Side-chain replacements in a minibinder against the RimO TRAM domain

The target was the TRAM domain of ribosomal protein uS12 methylthiotransferase RimO from Lawsonia intracellularis.

Target sequence: KNFVGKRLSLIVDNVHPEWPELYTGRAWFQAPEVDGMVYISGPNIKPGELIEADIMESHSYDLVALADS

Starting binder sequence: SLERERKIREVYAQIKSFKGSDSIEHKAIVFSLIVRLAAEQGISEEEFFGLVDAAEENLIGFNAERFKEYFEKHIKPR

Predicted starting complex, target first:
Amino acid sequence: KNFVGKRLSLIVDNVHPEWPELYTGRAWFQAPEVDGMVYISGPNIKPGELIEADIMESHSYDLVALADS
Amino acid sequence: SLERERKIREVYAQIKSFKGSDSIEHKAIVFSLIVRLAAEQGISEEEFFGLVDAAEENLIGFNAERFKEYFEKHIKPR
Repeated sequence: KNFVGKRLSLIVDNVHPEWPELYTGRAWFQAPEVDGMVYISGPNIKPGELIEADIMESHSYDLVALADS
Repeated sequence: SLERERKIREVYAQIKSFKGSDSIEHKAIVFSLIVRLAAEQGISEEEFFGLVDAAEENLIGFNAERFKEYFEKHIKPR
């Protein structure tokens, strides 16, 4: 909830098990209180990348992030 | 093109399939579908706003304002 509208550094873990255009990951060092899943979208994302993304939604401990470019 | 228009209609169909959902995953999928459509096919401002309006109409709590800000910053400039 406190993260919506902010940019965070994220580690991309995996492709989403159901939706190949969507990824899951974790918030990087700057947001240690993020305990849940980060759902990540973006045009050119690969597992293992460290990316910057805008936080679009939050619910409980989970976030939705949208990477640029 | 006809392929581009077909892909746009497919995104609308997926958005409508989520009617009434408050799922954070469904919202993330909708963000992904629209961003991928824009990257792969291009998207006009009118087409983008149409899709966002559909998302807002169908998904509970979809953050259209934030997504429009994203569009202005990252998609529109190309």

Nothing here was measured; all structures and binding effects were computational predictions.

The first mutant changed F to E at position 31, in the binder's second helix, and predicted binding was essentially unchanged. The phenylalanine had rested against target M56, E57, V64 and L66. Glutamate kept only E57 and L66, and brought its negative charge near that of E57. These contacts did not explain the tolerance. The starting binder remained the parent sequence, the best so far and the basis for the next comparison.

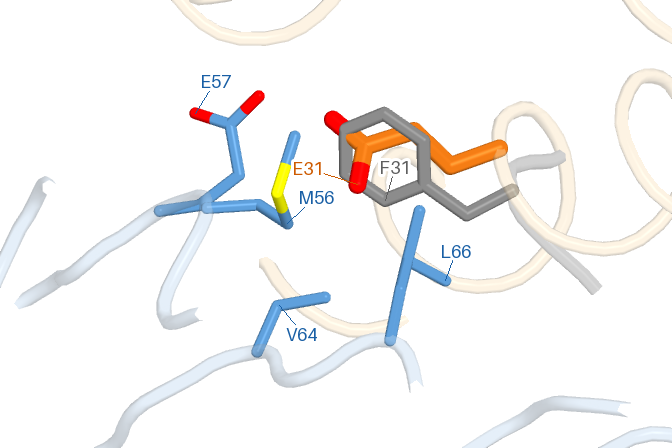
F to E at position 31 beside target M56, E57, V64 and L66, with the old side chain gray, the new one orange and target residues blue. Here and below, any dashes link polar atoms that lie close in one sampled model; the text follows the consensus of the predictions, so the two can differ.

With S to A at position 32, in the same helix, predicted affinity rose. Serine had hydrogen-bonded to target S41 and the backbone of E21, whereas alanine simply touched E21. Meanwhile, binder R36 gained a salt bridge to E21 and binder H26 reached target W19. Alanine favors helices and is easier to remove from water, which may have outweighed the lost bonds. This mutant became the parent sequence.

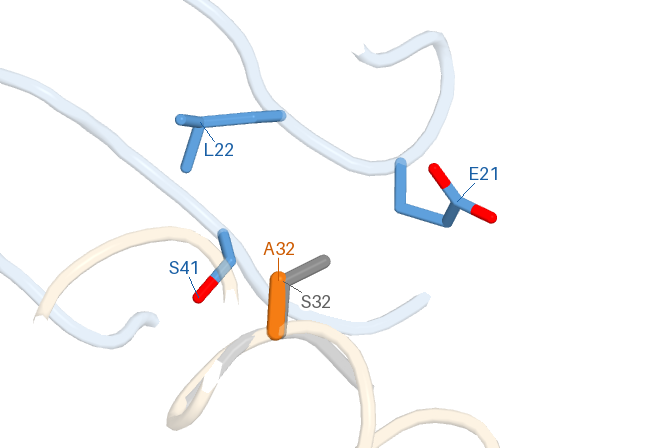
S to A at position 32, with target E21, L22 and S41.

Changing A to Y at position 28 was predicted to be very damaging. Alanine had sat against target L22, Y39 and V64, and the mutant could not be placed reliably on the target. The ring probably lacked room beneath the second helix, and alanine was retained.

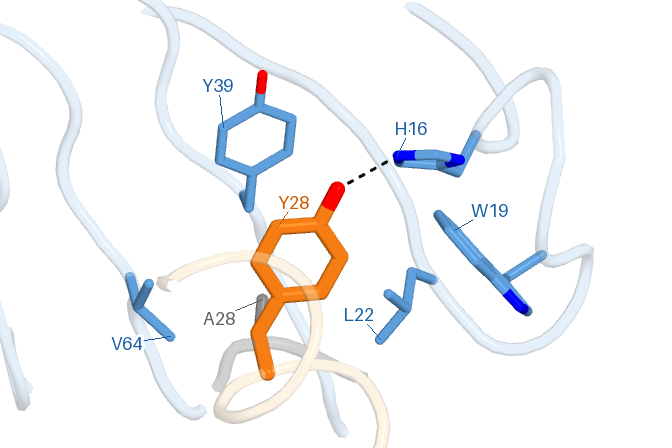
A to Y at position 28, near target L22, Y39 and V64.

The next mutant combined A to W at position 32 with Y to V at position 70, and predicted affinity fell sharply. Binder A32 had touched target E21, while Y70, in the fourth helix, had lain against target L66 and A67 and hydrogen-bonded to the A67 backbone. No dependable model of the complex emerged. Crowding by tryptophan or the short reach of valine could have been responsible, and neither was kept.

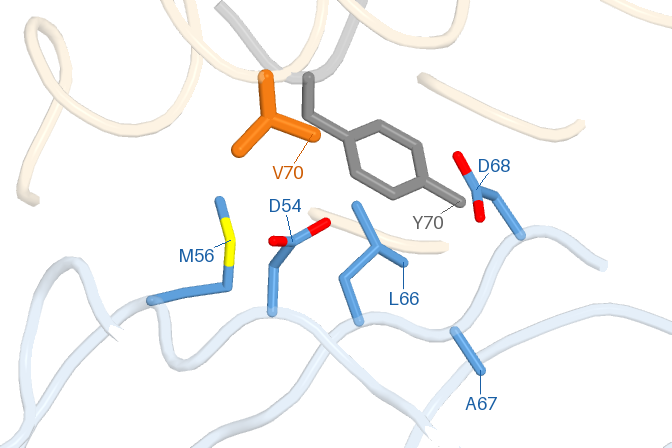
Y to V at position 70, near target L66, A67 and D68.

Predicted binding was reduced by I to L at position 29, in the second helix. Isoleucine had contacted target W19, E21 and L22, but leucine reached only W19, and binder F18 lost its own contact there. Since these side chains share size and hydrophobicity, branching likely mattered. The parent sequence kept isoleucine.

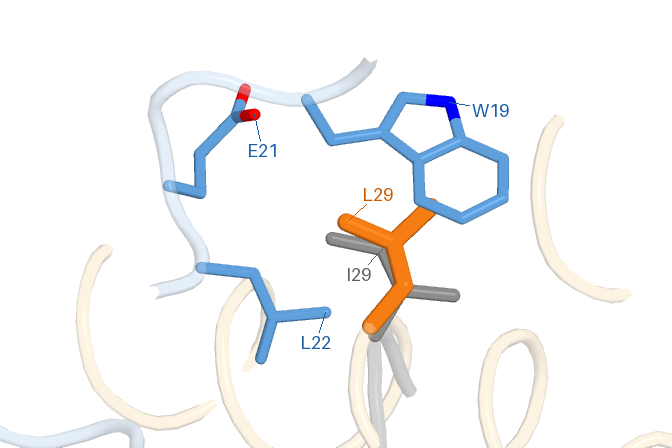
I to L at position 29, with target W19, E21 and L22.

The replacement of A to L at position 28 was predicted to be severely harmful and was discarded. Leucine might seem to suit alanine's hydrophobic neighbors, target L22, Y39 and V64, yet the binder's placement became uncertain. Together with the tyrosine result, this suggested a limit on size.

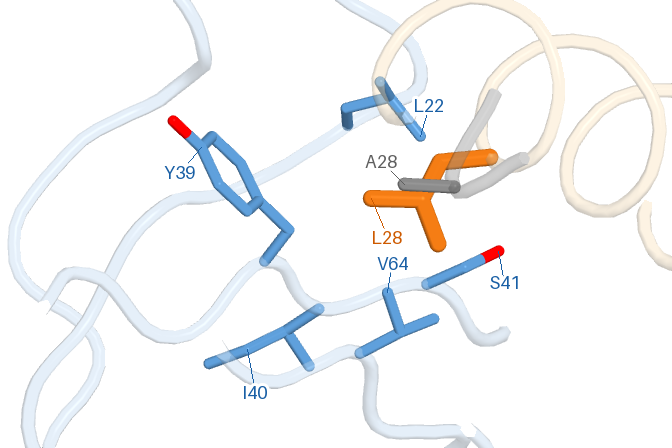
A to L at position 28, near target L22, Y39, S41 and V64.

Pairing R to S at position 36 with N to S at position 63 was predicted to be advantageous. Binder S36 still touched target E21, without arginine's salt bridge. In a binder loop, S63 preserved asparagine's hydrogen bonds, to the target M56 backbone and from its own backbone to target E57, and added a side-chain bond to E57. A hydroxyl is a good partner for a carboxylate and may have helped, although the replacements were not tested separately. Both entered the parent sequence.

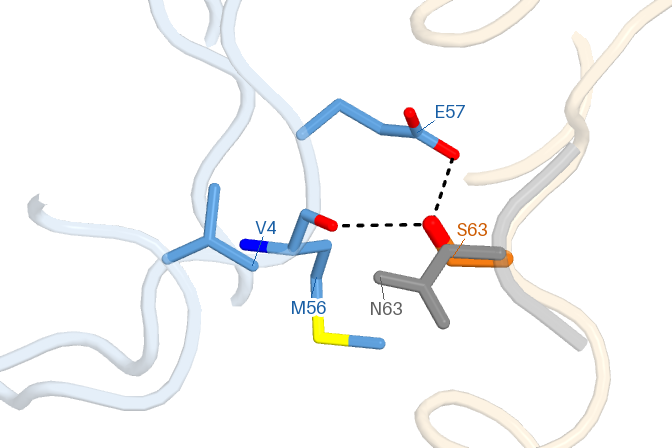
N to S at position 63, with target V4, M56 and E57.

Together, A to Y at position 39 and F to Y at position 67 were predicted to be harmless, with no clear benefit. Binder Y39 leaned on target P43, which alanine had only grazed. Y67, in the fourth helix, added target E57 to its existing neighbors M56 and L66. However, binder F31 lost M56 and E57, perhaps offsetting the gains. The parent sequence stayed as it was.

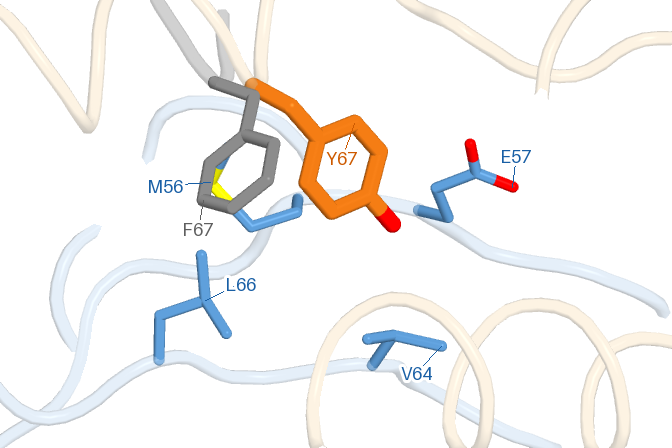
F to Y at position 67, with target M56, E57, V64 and L66.

For E to Y at position 25 with R to V at position 66, predicted affinity rose slightly. Glutamate, in the second helix, had hydrogen-bonded to target H16 and touched Y39. Tyrosine kept these interactions, settled against H16 and W19, and hydrogen-bonded to W19. Binder V66, in the fourth helix, touched target V4 and M56 as arginine had. A ring among aromatic neighbors was a plausible but unisolated source of the small gain. Both replacements were carried forward.

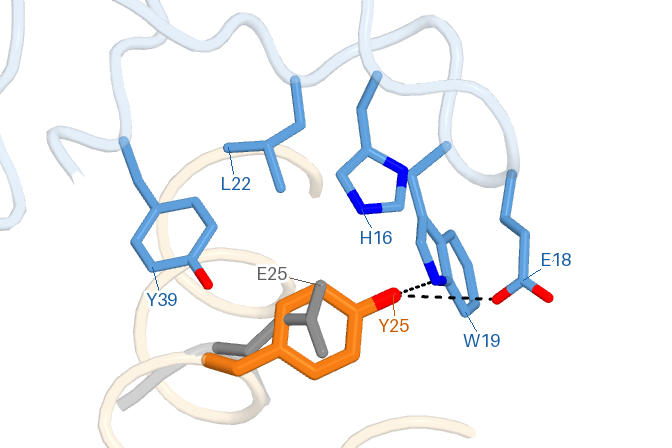
E to Y at position 25, near target H16, W19 and Y39.

A mutant carrying L to Y at position 33 and H to N at position 74 showed greatly reduced predicted binding. Binder L33 had contacted target W19 and E21, while H74, in the fourth helix, had hydrogen-bonded to target D54 and touched D68. The new complex was too uncertain to distinguish crowding at one site from lost contacts at the other, and the pair was dropped.

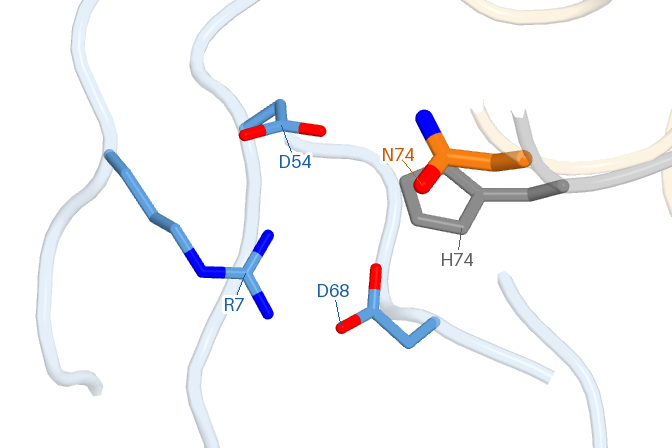
H to N at position 74, with target R7, D54 and D68.

When F to V at position 31 accompanied Y to F at position 70, predicted affinity fell. Valine kept target M56 but lost E57, V64 and L66. Binder F70 lay against target P43 and L66 and, lacking a hydroxyl, made no bond to the A67 backbone. The earlier tolerance of glutamate at position 31 pointed tentatively to position 70 as the cause. Neither replacement was adopted.

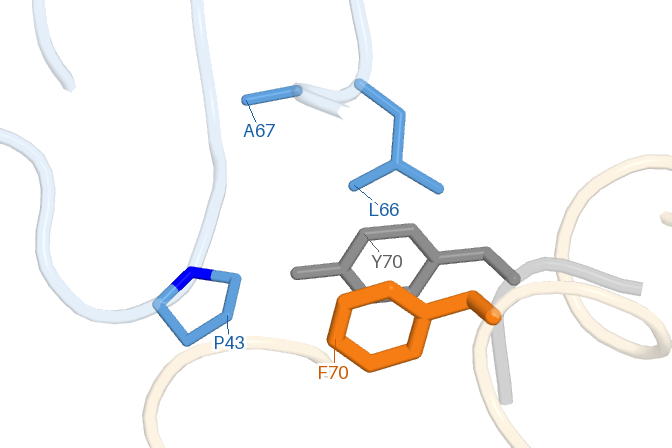
Y to F at position 70, with the old binder overlaid on the new pose beside target P43, L66 and A67.

Combining V to R at position 66 with H to N at position 74 was predicted to be tolerated, without displacing the parent sequence. Arginine kept target V4 and M56 and added G5. Asparagine exchanged target D54 and D68 for hydrogen bonds with S69. This made tyrosine at position 33 the likelier cause of the earlier loss involving N74, though compensation by arginine remained possible.

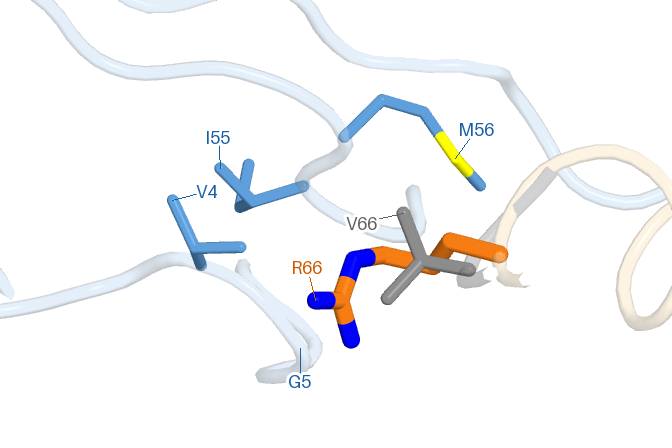
V to R at position 66, with target V4, G5, I55 and M56.

In a binder loop, F to Y at position 62 was predicted to be highly damaging. Phenylalanine had only brushed target E57, and tyrosine made no lasting target contact. Binder I24 lost target E57 and L63, and binder Y25 lost target W19, hinting at an indirect shift, but the local contacts did not explain so large an effect. Phenylalanine stayed.

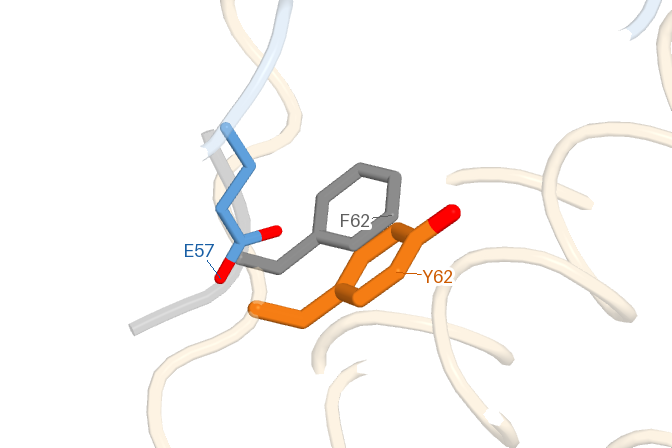
F to Y at position 62, with target E57.

With I to R at position 24 and Y to I at position 70, predicted affinity fell steeply. Binder I24, in the second helix, had nestled against target E57, S58, D62, L63 and V64, and Y70 against target D54, L66 and A67. The mutant gave no trustworthy bound arrangement. Burying a long charged side chain or removing the tyrosine could each have been costly, and both replacements were rejected.

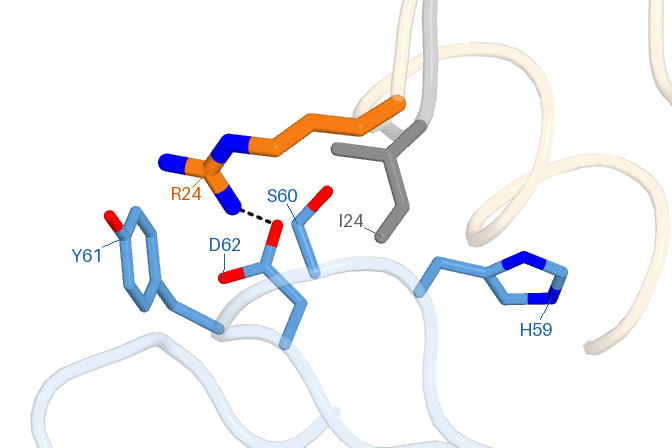
I to R at position 24, with the old binder overlaid on the new pose beside target H59, S60, Y61 and D62.

The pairing of F to M at position 67 and H to Q at position 74 was predicted to be harmful. Methionine kept target L66 but lost M56, while glutamine traded the bond to target D54 for bonds to D68 and S69. Because a similar trade had been tolerated with asparagine, the missing ring at position 67 seemed the likelier cause. The parent sequence was retained.

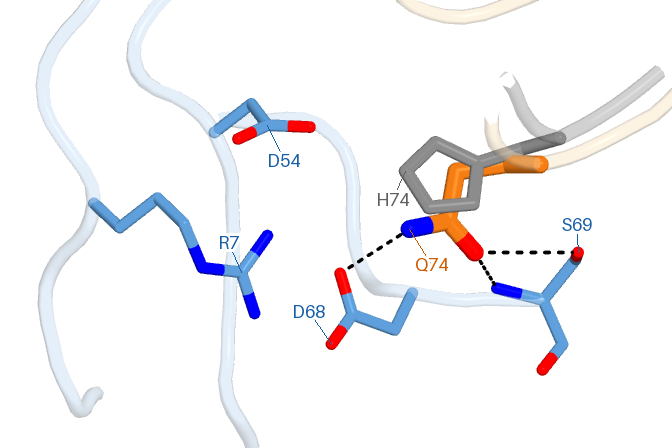
H to Q at position 74, with target R7, D54, D68 and S69.

After K to H at position 27 and A to G at position 39, both in the second helix, predicted binding was strongly reduced. Histidine kept lysine's contact with target E57 and added a hydrogen bond, while glycine lost alanine's faint contact with target P43. Such small differences did not account for the result. Glycine may have loosened the helix, or lysine's charge may have mattered near E57. Neither replacement was kept.

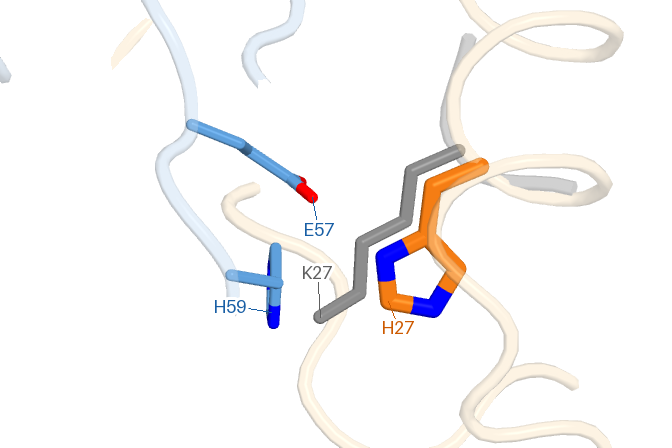
K to H at position 27, with target E57 and H59.

The best design overall carried the new residues Y25, A32, S36, S63 and V66. Its predicted binding was greatly improved over the start, and its interface was modelled with confidence.

Final binder sequence: SLERERKIREVYAQIKSFKGSDSIYHKAIVFALIVSLAAEQGISEEEFFGLVDAAEENLIGFSAEVFKEYFEKHIKPR

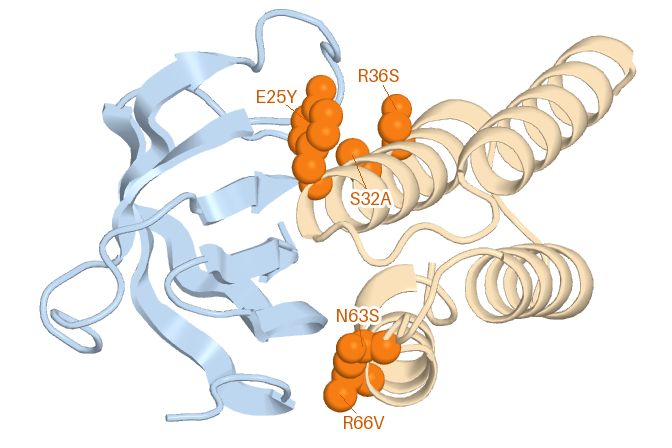
The whole final complex, with the target pale blue, the binder pale orange and side chains that differ from the start as orange spheres.

The predictions favored a second helix lying close to the target, with small side chains at binder positions 28 and 32 near target L22, and isoleucine at 24 and 29. They were also consistent with an aromatic hydrogen-bonding residue at 25, beside target H16, W19 and Y39, and a small hydroxyl-bearing residue at 63, beside target E57. On the fourth helix, they favored a ring at 67 against target M56 and L66, and tyrosine at 70 reaching the target A67 backbone. Support for positions 24, 25, 63, 67 and 70 came only from paired replacements, while 31, 36, 66 and 74 allowed some variation. The predictions argued most directly against bulk at 28, tyrosine at 62 and leucine at 29, and more tentatively against tryptophan at 32, tyrosine at 33 and glycine at 39.